# Changing a nanobody's side chains against SecB

An isoleucine on a β-strand, with greasy and small polar side chains for neighbours, marked the site on the target, the protein-export chaperone SecB from Sphingobacteriaceae. Every structure and outcome here came from computation, and none was measured in a laboratory.

Target sequence: MKKNKASGFKLDSFTVVNFNIERKPIKQTKGEIDIEPSGVIDRKSKNFSLILNVKVKDKNDSFNLSLTSIGSFLFRDDMTSKELSNYFLTNAPAIIFPYVRAYISSVTALSGLAAVNLPVMNLSNLRDELSKNIKELDYEADVI

Starting nanobody: EVQLVESGGGLVQAGGSLRLSCVASGITDGLNYMAWYRQPPGNERDWVATIVYVEPVYADSVKGRFTVSRDNAKNTLYLQMNSLEPEDTATYYCWDFRRNIWGQGTLVTVSS

Folding the sequences together gives this model.
């Protein structure tokens, strides 16, 4: 391997915990996507969890889908706050979004109706929204 | 070996409340990636809620009525269900989706 030290930020798991779609056999139009991102940083386990709540519908109401996915990433103790911020806000969404696109494409293509293909998306807006919705665990506050 | 066991199901009148528990054994590093699902009679499993560490996410149909929480000291996941409706009748399962382990389920019946 050309890197003597791995990047230190890697995808550990990806899970779709919810997928729902309603379809009607009417003319499908271009989908409009809404993504609500959030993230959880656990410095004790060195884990970042990216949560994506995705909704896609078209103007004709020929389909309306929702999906929730969780991406879990590992990071190193010796990474700077600046490095970690860039990995959480830029790299994690860029790694996860192709999985979400492929999932939606594949599941909808099997329906016998036209596949739903997500448009090319500018991830800069996702980065900005995610930066407002990241929380770091406070272990003293985790009592029920 | 890791096991999840649900409890707290039963018969309840519409408008009532129940609290479900999911107790884990054989887990040493917490219940950080957990979900609740339910299977109505004769139907597929439906997602109810997910909790990632302390961040919950709910299905639209239960938002505002159900609350998921956990107590890692007791290795227990909870689902507090309020304002129950007959449509909430189902077998409720907890799922550790990181380890891909399901519980056996607990039946909730909501009568009108």
């Amino acid at each position: 391997m050309k890197k003597n030290k791995a990047s230190g930020f890697k995808l550990d798991s990806f899970t779709v915990v919810n997928f729902n779609i309603e379809r009607k056999p009417i003319k499908q139009t271009k989908g409009e996507i809404d993504i609500e991102p959030s993230g959880v940083i656990d410095r004790k386990s060195k884990n970042f969890s990216l949560i994506l709540n995705v909704k896609v519908k078209d103007k004709n109401d020929s389909f309306n889908l929702s999906l929730t996915s969780i991406g879990s990433f590992l990071f190193r103790d010796d990474m700077t706050s600046k490095e970690l911020s860039n990995y959480f806000l830029t790299n994690a969404p860029a790694i996860i979004f192709p999985y979400v696109r492929a999932y939606i494409s594949s599941v909808t293509a099997l329906s016998g109706l036209a596949a739903v293909n997500l448009p090319v998306m500018n991830l800069s807006n996702l980065r900005d929204e995610l930066s407002k919705n990241i929380k770091e665990l406070d272990y003293e506050a985790d009592v029920i | 070996e890791v096991q999840l066991v649900e409890s707290g199901g039963g018969l309840v009148q519409a408008g009532g409340s129940l609290r479900l528990s999911c107790v884990a054994s054989g887990i040493t590093d917490g219940l950080n990636y957990m979900a609740w699902y339910r299977q109505p009679p004769g139907n597929e499993r439906d997602w109810v809620a997910t909790i990632v560490y302390v961040e919950p996410v709910y299905a639209d149909s239960v938002k505002g009525r159900f609350t998921v929480s956990r107590d890692n000291a007791k290795n227990t996941l909870y689902l507090q269900m309020n304002s129950l409706e007959p449509e909430d009748t189902a077998t409720y399962y907890c799922w550790d989706f990181r380890r891909n382990i399901w519980g056996q389920g607990t039946l909730v019946t909501v009568s009108s």

Numbering ran sequentially along each chain, without an antibody scheme. That isoleucine, target I70, met binder Y33 from CDR1, V52 from CDR2 and F97 from CDR3. Each variant changed only the binder and was compared with the current lead, initially the starting nanobody.

## E55→V, V57→P and N100→R

Together, E55→V, V57→P and N100→R were expected to weaken the complex. In CDR2, E55 had touched target V40 and I51 and formed a salt bridge with K135, while V57 grazed the site. N100 in CDR3 had no steady partner. The variant could not be placed reliably, so lost charge pairing and backbone strain from proline remained only possibilities.

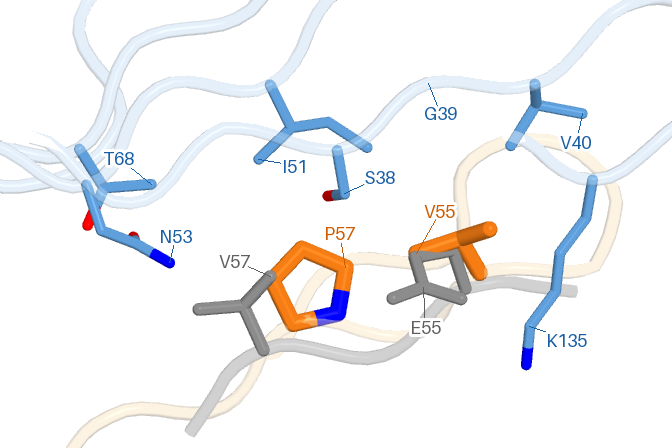
E55→V and V57→P near target V40, I51 and K135, with old side chains gray, new ones orange and target residues blue. Only one of the repeated predictions is pictured each time, with dashes for its possible hydrogen bonds; a bond that most other predictions lack is treated as absent in the text.

## Y53→H and V57→M

With Y53→H and V57→M, predicted binding was poorer. Y53 in CDR2 had rested against target V40, D42 and L137, hydrogen-bonding to D42 and S45. The shorter histidine may have missed those partners, but no dependable pose emerged, and methionine could also have contributed.

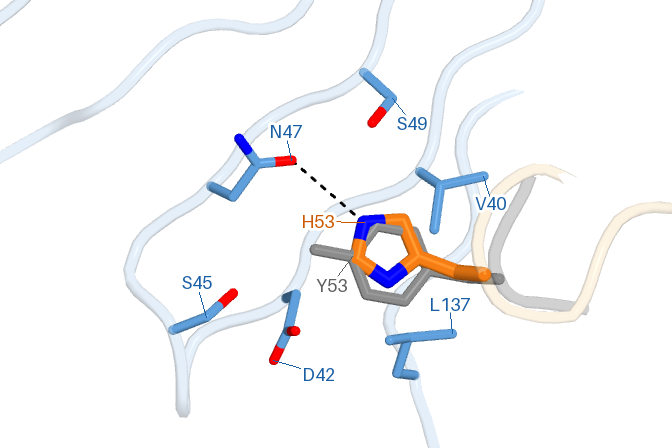
Y53→H near target V40, D42, S45 and L137.

## F97→Y

After F97→Y, modelled binding fell far below the current lead's. F97 had covered target T15, V17 and I70. Tyrosine added only a hydroxyl, suggesting that this largely nonpolar patch lacked room or a partner for it, although the new ring's position was uncertain.

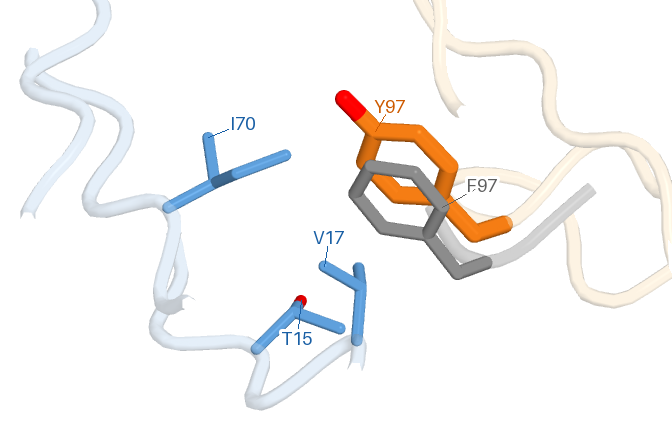
F97→Y near target T15, V17 and I70.

## Y53→D

Y53→D was expected to weaken the complex greatly. It removed the ring that had lain against target V40 and L137 and introduced an acid that target D42 might repel. Both explanations were inferences, since the variant had no reliable pose.

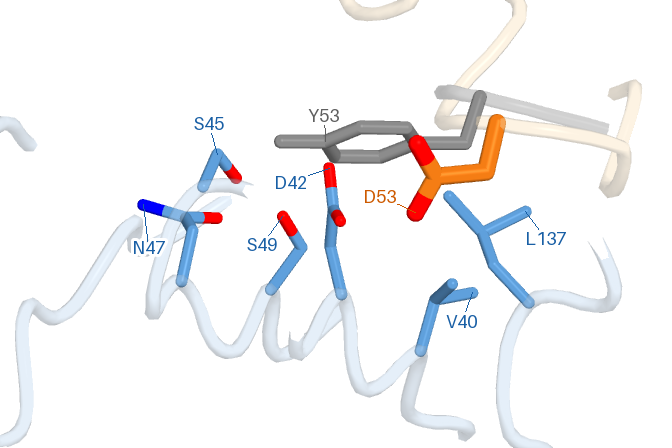
Y53→D near target V40, D42 and L137.

## M34→V

With M34→V, predicted binding was better, and this variant became the current lead. Neither side chain at this CDR1 position touched the target steadily, so contacts did not explain the gain. An indirect effect on neighbouring binder Y33 was conceivable.

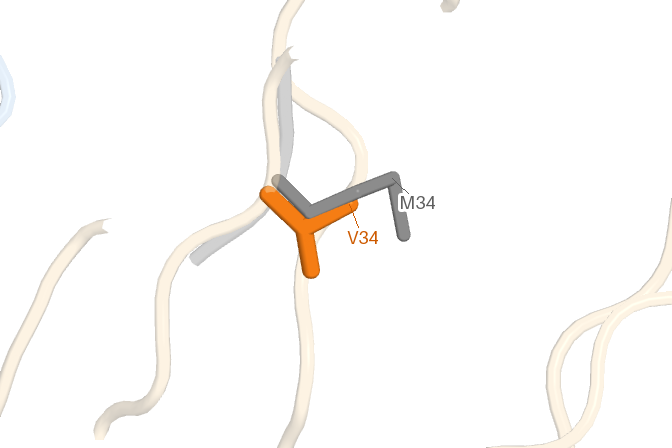
M34→V, with no target residue close enough to draw.

## Y53→I, E55→K and F97→L

Modelled binding dropped steeply after Y53→I, E55→K and F97→L. The aromatic rings facing target L137 and V17 gave way to smaller branched groups, and the partner of target K135 became positive. Poorer packing and charge repulsion were plausible, but no trustworthy pose showed either.

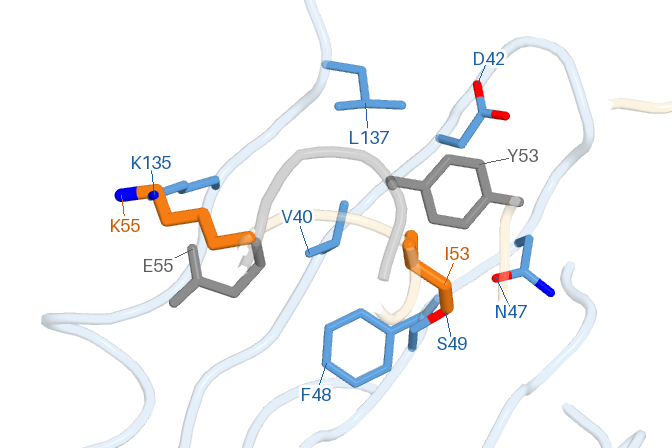
E55→K and Y53→I, overlaid on the earlier pose, near target V40, D42 and K135.

## Y53→F and F97→W

Y53→F with F97→W was expected to give a much weaker complex. Phenylalanine lacked the hydroxyl that had bonded to target S45 in the current lead, while tryptophan may have crowded target T15, V17 and I70. The binder's placement was unresolved, but keeping both positions aromatic evidently did not suffice.

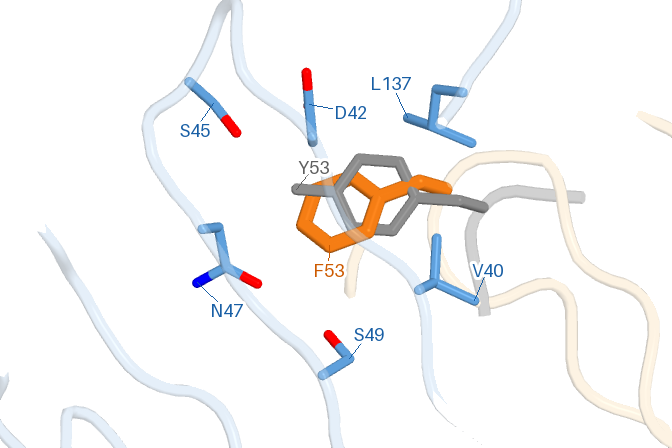
Y53→F near target D42, S45 and L137.

## Y33→K and Y53→R

With Y33→K and Y53→R, predicted binding was far poorer. Y33 had hydrogen-bonded to target N47, S49 and S72 while leaning on I70. Arginine could in principle have paired with target D42, but no convincing pose appeared. Flexible, charged chains were probably poor substitutes for flat rings.

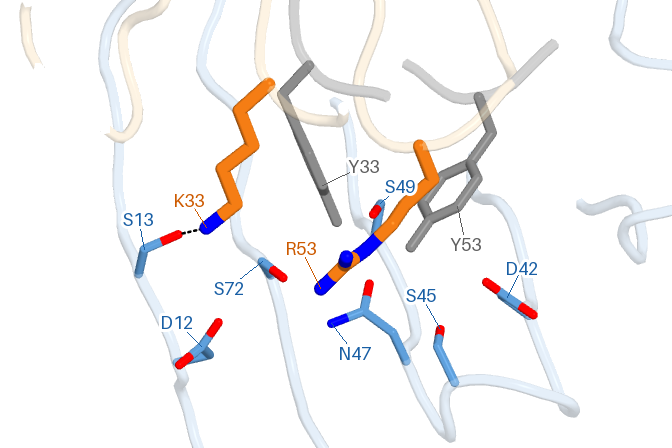
Y33→K and Y53→R near target D42, N47, S49 and S72.

## Y33→F and F97→M

After Y33→F and F97→M, computed binding moved sharply downward. The first change removed the hydroxyl that had faced target N47, S49 and S72, and the second replaced the ring over target V17 with a flexible chain. Either loss could have mattered, and the new contacts were uncertain.

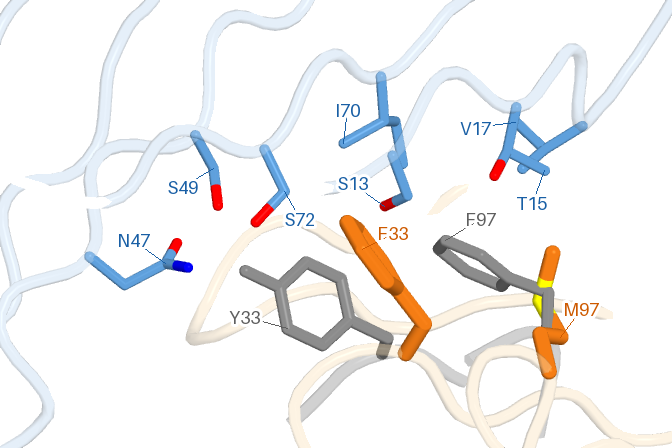
Y33→F and F97→M near target V17, N47, S49 and I70.

## E55→V and V57→I

E55→V with V57→I was expected to strengthen the complex, and both joined M34→V in the current lead. V55 gave up the salt bridge but packed against target V40, I51 and K135. I57 settled onto target I51 and T68, which valine had only brushed, and binder V54 gained contact with target K135.

Better nonpolar packing may have outweighed the lost charge pair, though neither change was tested alone. The result also cast suspicion on V57→P or N100→R in the first variant, which shared E55→V.

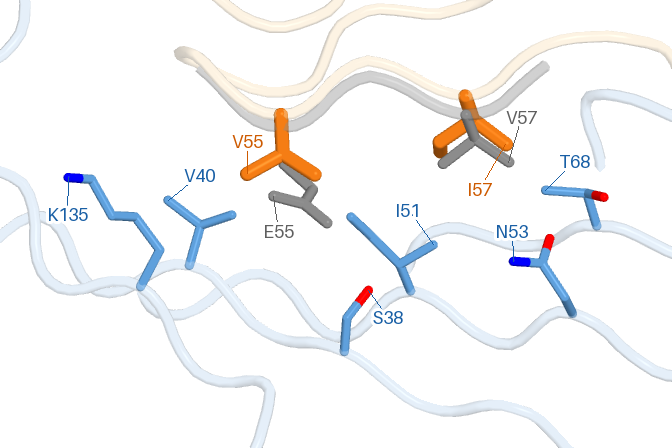
E55→V and V57→I near target V40, I51, T68 and K135.

## Y53→G and V54→L

With Y53→G and V54→L, predicted binding was much poorer. Glycine removed the side chain that had bonded to target D42 and S45, and may have loosened CDR2. V54 had nestled against target K135, L137 and I144, but without a reliable pose, leucine's fit there was unknown.

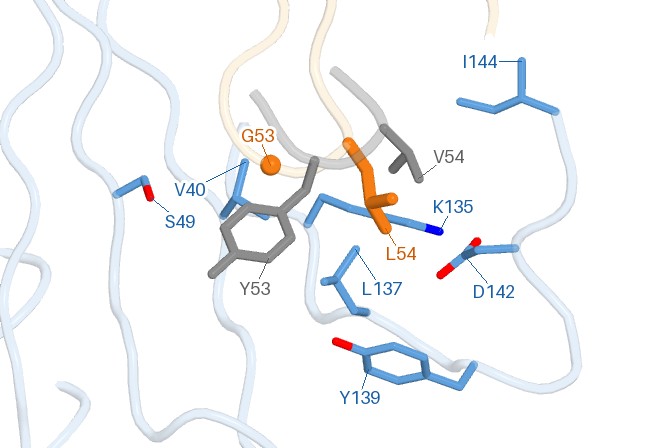
Y53→G and V54→L, overlaid on the earlier pose, near target V40, K135, L137 and I144.

## Y33→H and W95→A

Modelled binding fell a long way after Y33→H and W95→A. Histidine may not have reached tyrosine's polar partners, target N47, S49 and S72. Alanine removed a large CDR3 ring that had rested on target T15. No clear pose emerged, and the effects could not be separated.

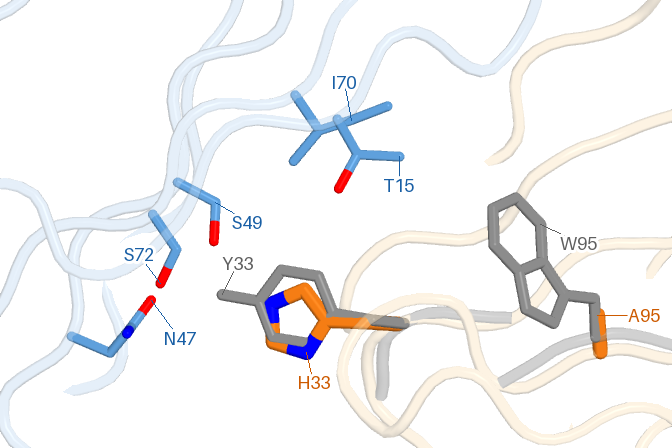
Y33→H and W95→A, overlaid on the earlier pose, near target T15, N47, S49 and I70.

## Y33→N, Y53→D and R98→S

Y33→N, Y53→D and R98→S were expected to weaken the complex severely. Short polar groups replaced the rings on target I70 and L137, while R98 in CDR3 had no steady contact in the current lead. The new arrangement was uncertain, but Y53→D had been costly alone and might have accounted for the loss.

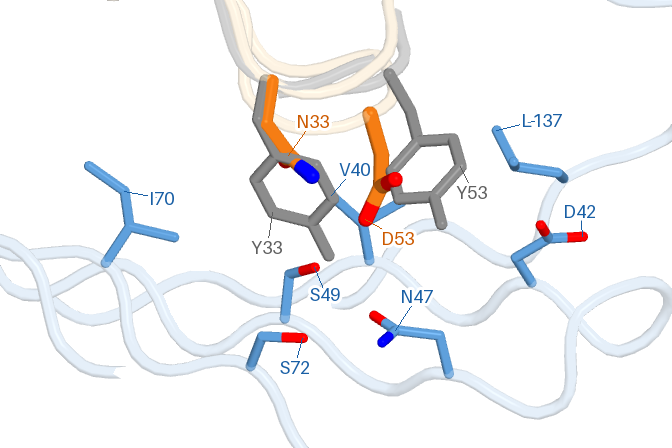
Y33→N and Y53→D, overlaid on the earlier pose, near target D42, S49, I70 and L137.

## Y33→G and F97→W

With Y33→G and F97→W, predicted binding was far worse. Both original rings had touched target I70. Removing one and enlarging the other probably disrupted that shared packing, although the variant could not be positioned with confidence.

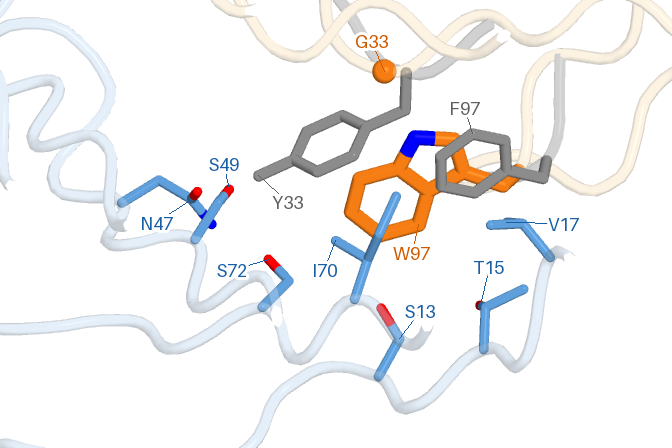
Y33→G and F97→W near target T15, V17, S49 and I70.

## V52→I and F97→R

After V52→I and F97→R, computed binding declined steeply. V52 had fitted against target I51 and I70, and isoleucine added bulk there. Arginine brought a charge to the position facing target V17 and I70, which seemed the likelier problem, but neither an isolated change nor a dependable pose confirmed it.

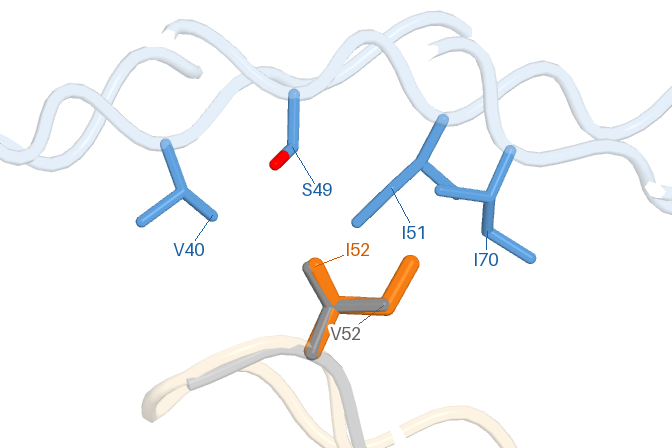
V52→I, overlaid on the earlier pose, near target V40, S49, I51 and I70.

## D29→S, T50→V and I57→T

D29→S, T50→V and I57→T were expected to strengthen the complex, and all were kept. In CDR2, V50 packed against target V17 and I70, which threonine had only skimmed in the preceding lead. Exchanging a hydroxyl for a methyl plausibly suited that greasy surface.

Meanwhile, T57 merely grazed target I51, N53 and T68, and binder Y33 lost its hydrogen bond to target S72. Position 29 in CDR1 had no steady contact before or after. No single change could be credited with the net gain.

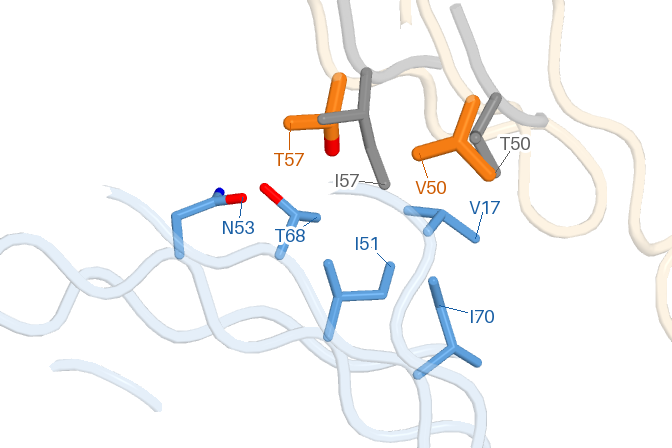
T50→V and I57→T near target V17, I51, T68 and I70.

## The final design and the target's preferences

The last variant was the best overall, with predicted binding far better than the starting nanobody's. Relative to the start, it carried D29→S, M34→V, T50→V, E55→V and V57→T.

Final nanobody: EVQLVESGGGLVQAGGSLRLSCVASGITSGLNYVAWYRQPPGNERDWVAVIVYVVPTYADSVKGRFTVSRDNAKNTLYLQMNSLEPEDTATYYCWDFRRNIWGQGTLVTVSS

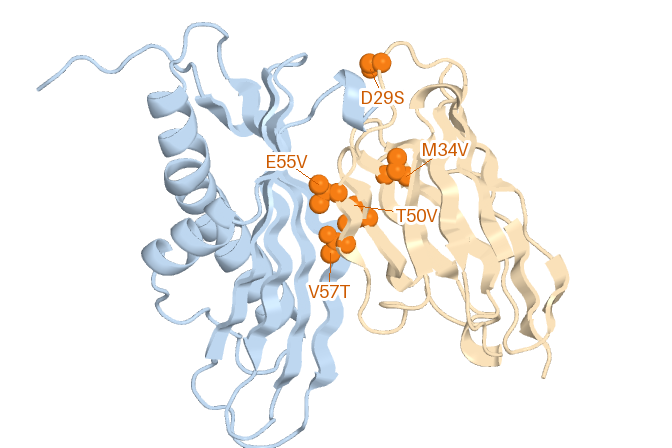
The whole final complex, with the target pale blue, the binder pale orange and side chains that differ from the start as orange spheres.

The predictions favored keeping the binder's aromatic anchors. Y33 packed against target I70 and hydrogen-bonded to N47 and S49. Binder Y53 covered target V40 and L137 and bonded to D42, and binder F97 laid a nonpolar ring across target T15, V17 and I70. The case for Y33 was less direct, because it was never changed alone.

Around these anchors, the predictions favored compact nonpolar side chains, with valines at binder positions 50, 52, 54 and 55 facing target V17, V40, I51, I70 and K135. Valine was also preferred at binder position 34, away from the contacts. Neither a salt bridge to target K135 nor close packing at binder position 57 appeared essential.

Supporting contacts, never tested individually, included binder Y37 with the backbone of target V17, W47 and W95 packing against the target's strands, and salt bridges from binder D60 and R98 to target K55 and D12, respectively.

The predictions argued most directly against an acid at binder position 53 or an added hydroxyl at 97. More broadly, they disfavored every combination that shrank, enlarged or charged the aromatic anchors.